User: A lone tryptophan sits on a strand of my target, an FHA domain-containing protein from Cyanophyceae. How does this nanobody meet it?

Target: MSQPTQPDSVTQLQAHQPRLVHVRTGTVVQIPRHQNVLLMGKPNDHLPPDINVAVFPDADVVSRIHARLVVQDAQLAIEDMGSTNGTYVNGQRLRPGERCSLQVGDWIALGKEDKVTFLLQQE

Starting nanobody: QVQLVESGGGLVRTGGSLRLSCAASGSIDRLSLIKWYRQAPGLQREWIATIVHKRLKTYASSVEGRFTGSRENEETVYLYLNNLEPEDTAVYYCEVLLTSTGQSYWGQGTQVTVSS

Backbone model:
Amino acid sequence: MSQPTQPDSVTQLQAHQPRLVHVRTGTVVQIPRHQNVLLMGKPNDHLPPDINVAVFPDADVVSRIHARLVVQDAQLAIEDMGSTNGTYVNGQRLRPGERCSLQVGDWIALGKEDKVTFLLQQE
Amino acid sequence: QVQLVESGGGLVRTGGSLRLSCAASGSIDRLSLIKWYRQAPGLQREWIATIVHKRLKTYASSVEGRFTGSRENEETVYLYLNNLEPEDTAVYYCEVLLTSTGQSYWGQGTQVTVSS
Repeated sequence: MSQPTQPDSVTQLQAHQPRLVHVRTGTVVQIPRHQNVLLMGKPNDHLPPDINVAVFPDADVVSRIHARLVVQDAQLAIEDMGSTNGTYVNGQRLRPGERCSLQVGDWIALGKEDKVTFLLQQE
Repeated sequence: QVQLVESGGGLVRTGGSLRLSCAASGSIDRLSLIKWYRQAPGLQREWIATIVHKRLKTYASSVEGRFTGSRENEETVYLYLNNLEPEDTAVYYCEVLLTSTGQSYWGQGTQVTVSS
């Protein structure tokens, strides 16, 4: 509809880009600004993940096609993609079809027992 | 810069309990990860816990249900070791990881010895 009126630099977004930190290891996963949807999961023949969680310990609890991050205008949300063990935001399991908005400080667990958990931070 | 000192280790019998402390010389901000590790003689260092805050803590399967971490304030973190077994014998280390920079600070370790 209407285009943004601001220049291509959004001051706070340039200085404070969102990122995920894998809680157990401290590994930082960058969230690219130009990509609207990022699939989270493990390698498979159908929908390769943008965020490959097979590299993290205890990834057995994560489905191959587990969740997706929706990135739009510096807003971040997450949806479960029909995972076996669920997707949790701040300890609460997402309902089927729920798109949950994320804010800095929220944490996302893929699967049970918080074994694969990411903390949302700003750079 | 942050300097860390672990304490609270010692000799304890099987089934006993200990409380380890990690004391910082500076503030440990809320964006830091507090990580606990242990290293038994002849083995690689093992991650055992990461403490972010009251509601976000994660543990290795080998210690889950027996060990509990807490973050009391910006300078002191505890690790409560319960139902200790001889295989828990190790030097225990804390690490503060500043996720903004990737910089880590480590303590020198505290010895825990569990006798049968």

Advisor: With each chain numbered sequentially, the binder's CDR2 residues His53, Arg55 and Leu56 gather around that tryptophan, Trp107. CDR1 and CDR3 reach target Gln121 and the stretch from Arg19 to Gly26. All structures and binding changes here are computed, not measured.

User: With that as the working design, what does Arg55→Asn/Leu56→Tyr do?

Advisor: It is predicted to impair binding severely. Arg55 hydrogen-bonds to the backbone of target Asn90, and Leu56 nestles among target Val23, Trp107 and Leu119. The variant has no reliable placement; asparagine may be too short, or tyrosine too bulky.

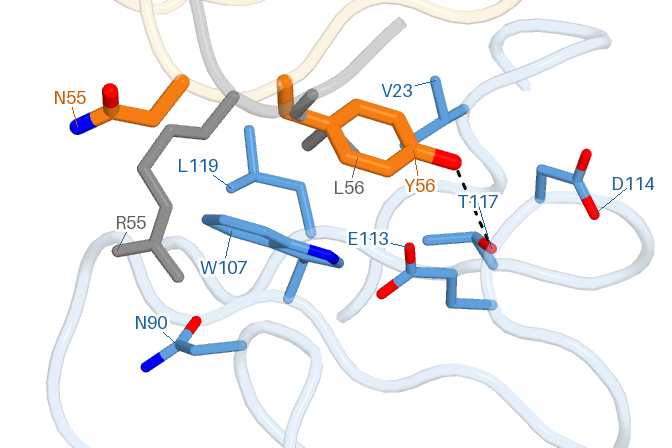
Arg55→Asn/Leu56→Tyr near target Asn90 and Trp107, with old side chains gray, new ones orange and target residues blue. Dashes in these pictures mark polar contacts in a single prediction; the text follows the consensus of the predictions, so the two can differ.

User: And Leu33→Ile/Val52→Phe/Ser100→Tyr?

Advisor: Predicted binding falls sharply. The original residues, one per CDR, only graze the target, around Arg19, Val23 and Leu119. No dependable complex emerges, perhaps because the added rings lack room.

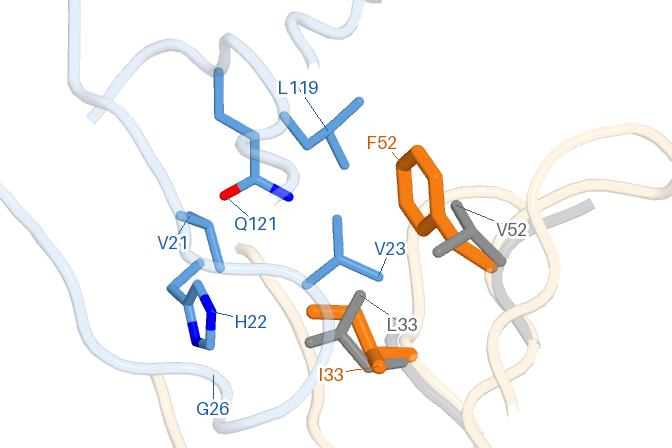
Leu33→Ile/Val52→Phe overlaid on the earlier pose, near target Val21, Val23 and Leu119.

User: What about His53→Asn/Thr99→Val?

Advisor: This pair is predicted to impair binding greatly, leaving the docking uncertain. It removes a ring lying against target Trp107 and a CDR3 hydroxyl suited to bonding with target Gln121, but their effects cannot be separated here.

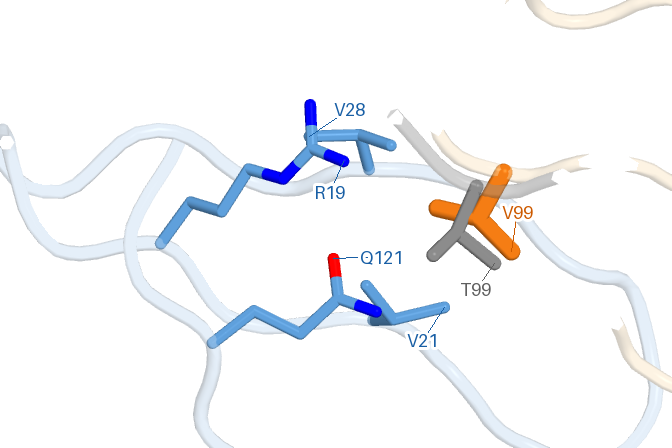
Thr99→Val beside target Arg19, Val21 and Gln121.

User: Lys35→Gly alone?

Advisor: A large loss of binding is predicted, with no settled pose. Lys35 in CDR1 hydrogen-bonds to the backbone of target Thr25, probably an anchor that glycine cannot supply.

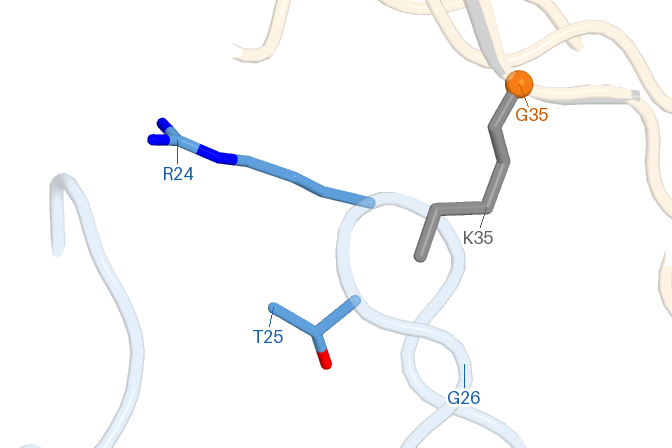
Lys35→Gly overlaid on the earlier pose, near target Arg24 and Thr25.

User: How does Arg30→Ser/Gly102→Gln fare?

Advisor: It is predicted to improve binding and becomes the working design. Position 30 in CDR1 makes no lasting contact either way. In CDR3, Gln102 brushes target Gly26 and Val28, where glycine had no steady partner. That reach may help, though neither mutation is isolated.

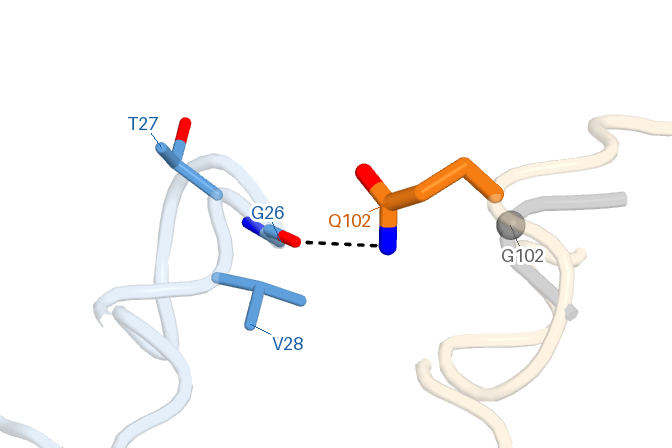
Gly102→Gln beside target Gly26 and Val28.

User: What happens with Leu56→Thr?

Advisor: Modelled binding is badly impaired, and the placement becomes unreliable. Leucine rests against target Trp107, and the shorter, more polar threonine probably covers that ring poorly.

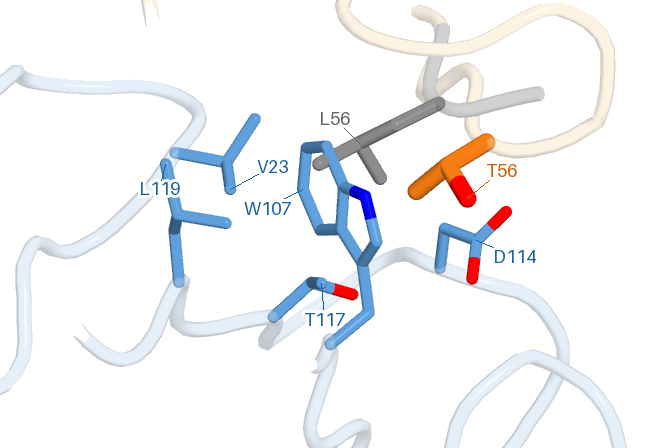
Leu56→Thr near target Trp107 and Leu119.

User: And Thr58→Arg/Leu97→Ile/Thr99→Val?

Advisor: Together they are predicted to improve binding, and all three enter the working design. In CDR2, Thr58 touched target Asp114. Arginine keeps that contact, extends to target Val23 and Thr117, and hydrogen-bonds to Thr117 and the Glu113 backbone. Its length and charge plausibly suit this acidic loop, although the gain belongs to the trio.

In CDR3, Ile97 meets target Gly26 more lightly than leucine did. Val99 keeps the backbone bond to target Arg19 but only leans on Gln121, without threonine's hydrogen bond. Binder Leu31 also gains contacts with target Leu119 and Gln121, and binder Leu33 with target Val21.

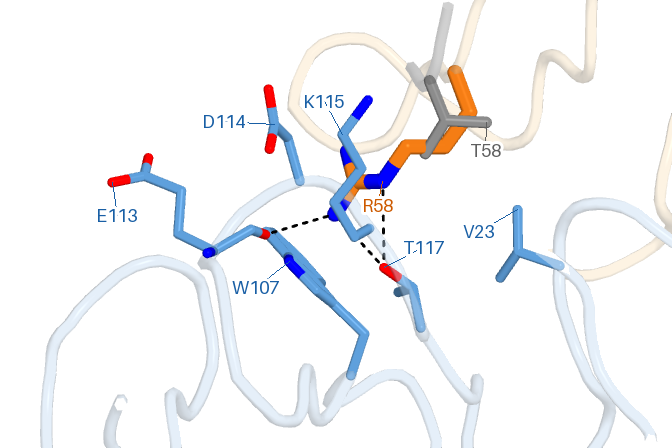
Thr58→Arg among target Val23, Glu113, Asp114 and Thr117.

User: What of His53→Asn/Arg58→Leu/Gln102→Gly?

Advisor: The prediction is much weaker binding. Asn53 only skims target Trp107, and Leu58 retains target Val23 but none of arginine's hydrogen bonds. Gly102 gives up target Arg19 and Glu123, which glutamine reaches in the working design. Any of these losses could contribute.

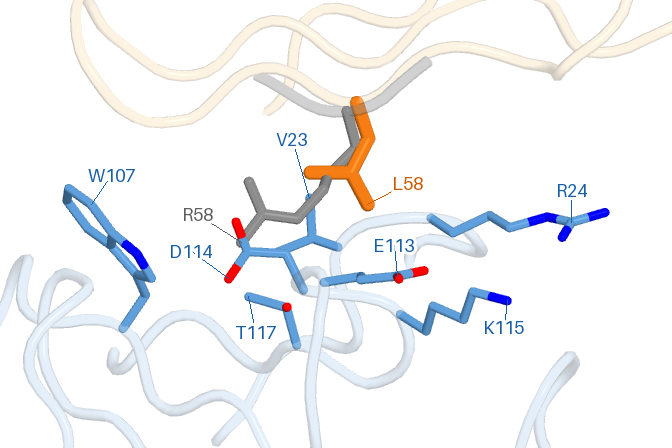
Arg58→Leu near target Val23, Asp114 and Thr117.

User: Lys35→Asp/Gln102→Leu?

Advisor: These are predicted to impair binding heavily, with no credible arrangement. Lys35 now bonds to the backbone of both target Arg24 and Thr25, whose carbonyls would likely disfavor aspartate. Leucine also cannot reproduce glutamine's bond to target Glu123.

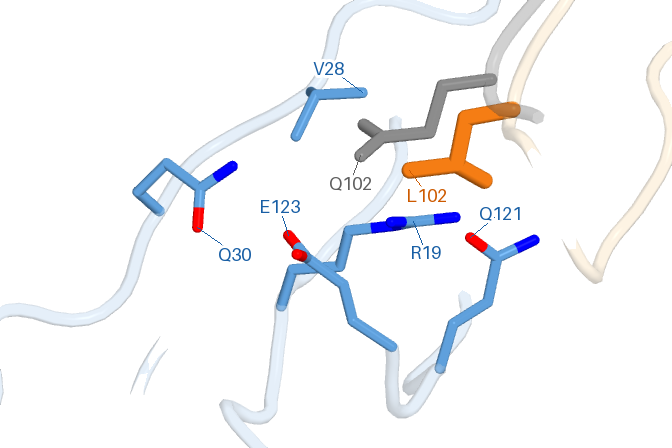
Gln102→Leu overlaid on the earlier pose, near target Arg19 and Glu123.

User: How about Lys35→Arg/Thr50→Ser/Val99→Leu?

Advisor: Expected binding drops steeply, and the docking is unresolved. Thr50 in CDR2 both touches target Val23 and bonds to its backbone. Each replacement keeps its chemical class, suggesting that shape matters there, at target Thr25 or beside target Gln121.

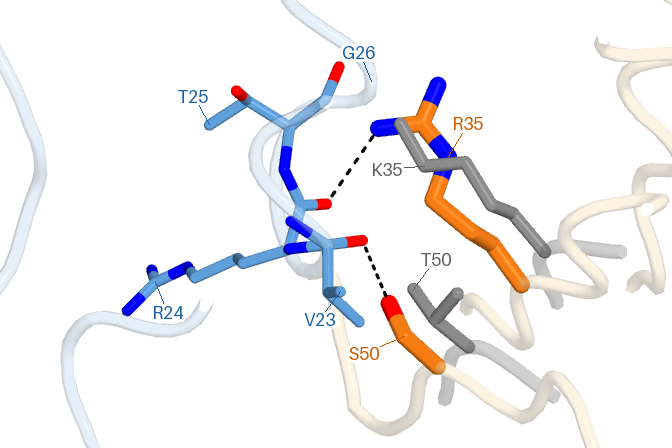
Lys35→Arg/Thr50→Ser beside target Val23, Arg24 and Thr25.

User: And Leu56→Ile/Ile97→Asp/Val99→Asn?

Advisor: This variant is predicted to impair binding drastically and finds no clear position. It reshapes the side chain against target Trp107 and Leu119, and brings polar groups, possibly costly to bury, toward target Gly26 and Gln121.

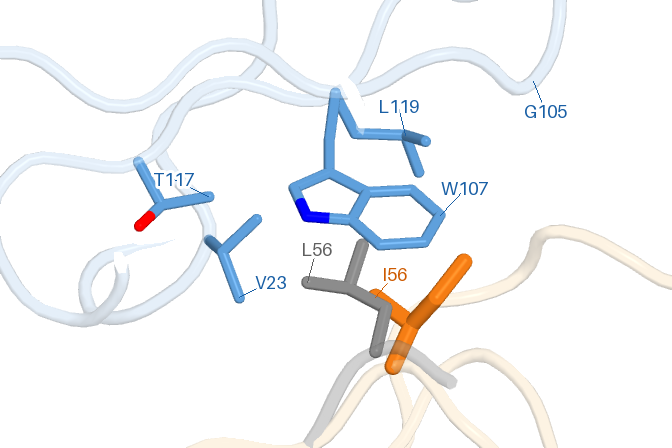
Leu56→Ile overlaid on the earlier pose, near target Trp107 and Leu119.

User: What does Arg58→Met/Val99→Ile do?

Advisor: Computed binding is far poorer, without a trustworthy pose. Methionine is long but lacks arginine's hydrogen-bond donors for target Glu113 and Thr117, while isoleucine might crowd target Gln121.

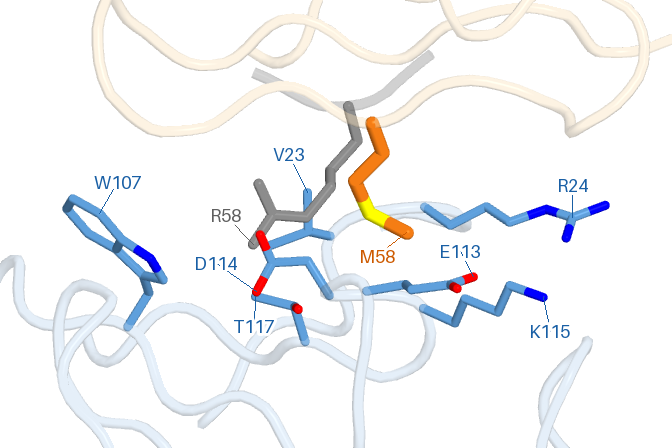
Arg58→Met near target Glu113, Asp114 and Thr117.

User: Ile97→Val by itself?

Advisor: It is predicted to impair binding strongly, and no convincing complex forms. Isoleucine makes only glancing contact with target Gly26, so the contacts do not explain why one carbon matters so much.

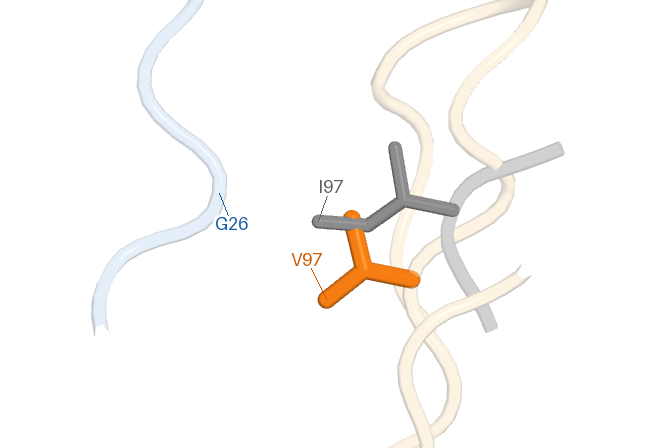
Ile97→Val beside target Gly26.

User: What about Leu31→Ile/Leu56→Gly?

Advisor: A major impairment is predicted, with the placement in doubt. Leu31 in CDR1 lies against target Gly105 and Leu119, where different branching may fit badly. Glycine at 56 strips away the side chain covering target Trp107 and Leu119.

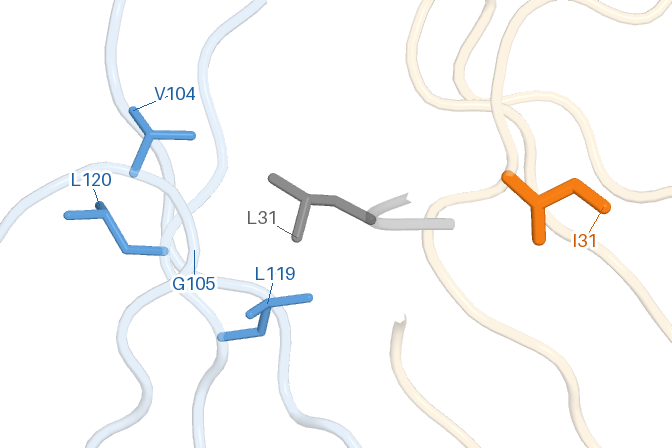
Leu31→Ile overlaid on the earlier pose, near target Gly105 and Leu119.

User: Val99→Glu/Gln102→Tyr?

Advisor: Binding is expected to suffer greatly, and no firm pose remains. Both original residues contact target Arg19. Despite that nearby positive charge, glutamate may be too long, or tyrosine may fit poorly where glutamine bonds to target Glu123.

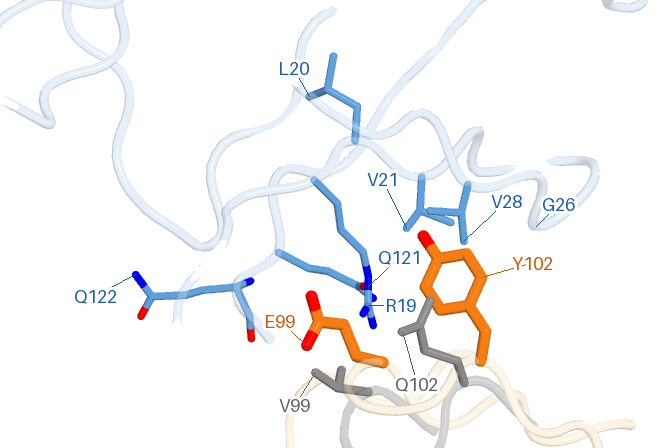
Val99→Glu/Gln102→Tyr overlaid on the earlier pose, near target Arg19, Val28 and Gln121.

User: And Val52→Asp/Arg55→Glu?

Advisor: They are predicted to impair binding severely. The original residues contact target Leu119, Trp107 and Asn90. The variant docks differently, with salt bridges from Asp52 to target Arg68 and from Glu55 to target Arg99. The acids probably suit the original, largely hydrophobic patch poorly.

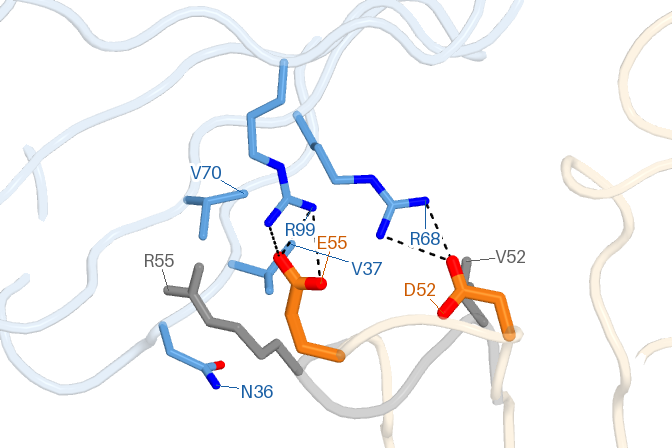
Val52→Asp/Arg55→Glu near target Val37, Arg68 and Arg99, with the old binder overlaid on the new pose.

User: What comes of Thr50→Ile/Arg58→Gly/Ile97→Leu?

Advisor: Predicted binding is greatly impaired, and the nanobody has no well-defined position. Isoleucine lacks the hydroxyl with which Thr50 can bond to the backbone of target Val23, and glycine removes Arg58's reach to target Glu113, Asp114 and Thr117. Leu97 restores the starting residue beside target Gly26. The two CDR2 losses are plausible causes, though no mutation is isolated.

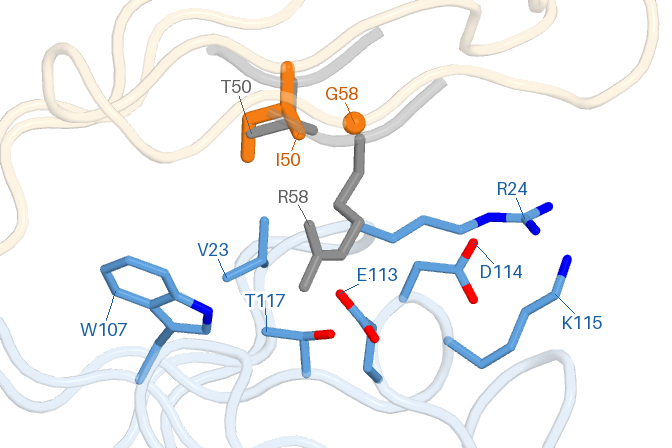
Thr50→Ile/Arg58→Gly overlaid on the earlier pose, near target Val23, Glu113, Asp114 and Thr117.

User: How does Val99→Thr fare?

Advisor: It is predicted to improve binding and joins the working design. Threonine keeps valine's backbone bond to target Arg19 and its contact with target Gln121, while adding a hydrogen bond to the latter. Binder Gln102 also gains a bond to Gln121. Since threonine and valine have similar shapes, the hydroxyl is the likely cause.

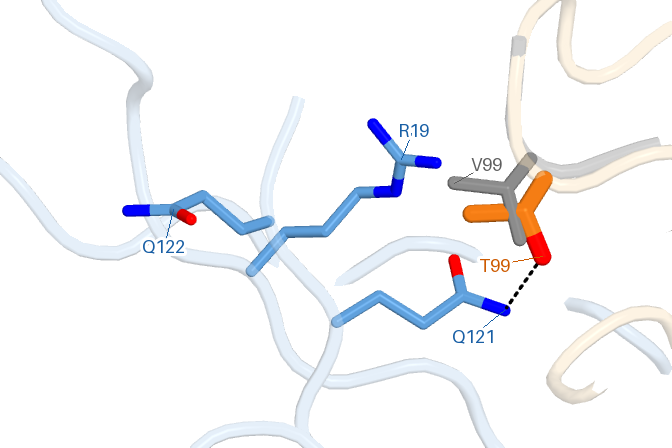
Val99→Thr beside target Arg19, Gln121 and Gln122.

User: Which design comes out best overall?

Advisor: The current working design, whose predicted binding is far better than the starting nanobody's, with a confidently modelled interface. It carries Arg30→Ser/Thr58→Arg/Leu97→Ile/Gly102→Gln, and position 99 is back to its original threonine.

Final nanobody: QVQLVESGGGLVRTGGSLRLSCAASGSIDSLSLIKWYRQAPGLQREWIATIVHKRLKRYASSVEGRFTGSRENEETVYLYLNNLEPEDTAVYYCEVILTSTQQSYWGQGTQVTVSS

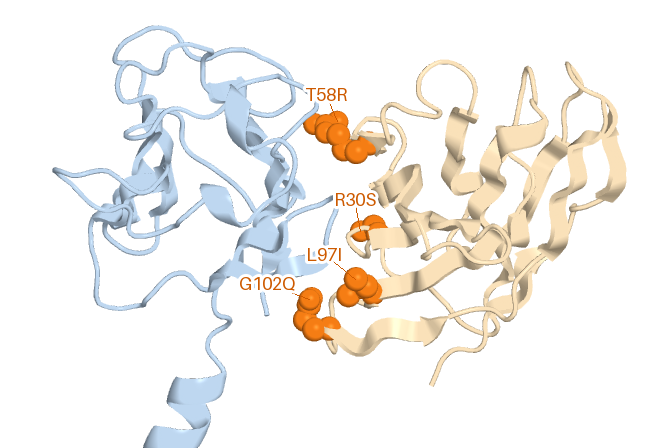
The whole final complex, with the target pale blue, the binder pale orange and the side chains that differ from the start as orange spheres.

User: So what does this target want from a binder?

Advisor: The predictions favor closely fitted cover for the target's hydrophobic patch. Binder His53, Arg55 and Leu56 lie against target Trp107, the aliphatic Leu31, Val52 and Leu56 meet target Leu119, and Leu33 covers target Val21 and Val23.

Around that patch, they favor hydrogen-bonding side chains of particular lengths: lysine at 35 for the backbone of target Arg24 and Thr25, threonine at 50 for the backbone of target Val23, arginine at 58 for target Thr117 and the neighboring acidic loop, and threonine at 99 with glutamine at 102 for target Gln121. Single mutations support Lys35, Leu56, Ile97 and Thr99; the other preferences rest on combined mutations and modelled contacts.

The predictions argue against shortening the side chains at binder positions 35, 56 and 97. With less certainty about which mutation is responsible, they also disfavor acids at 35, 52, 55 or 97, aromatic rings at 52 or 56, side chains larger than threonine or valine at 99, and giving up arginine's hydrogen bonds at 58.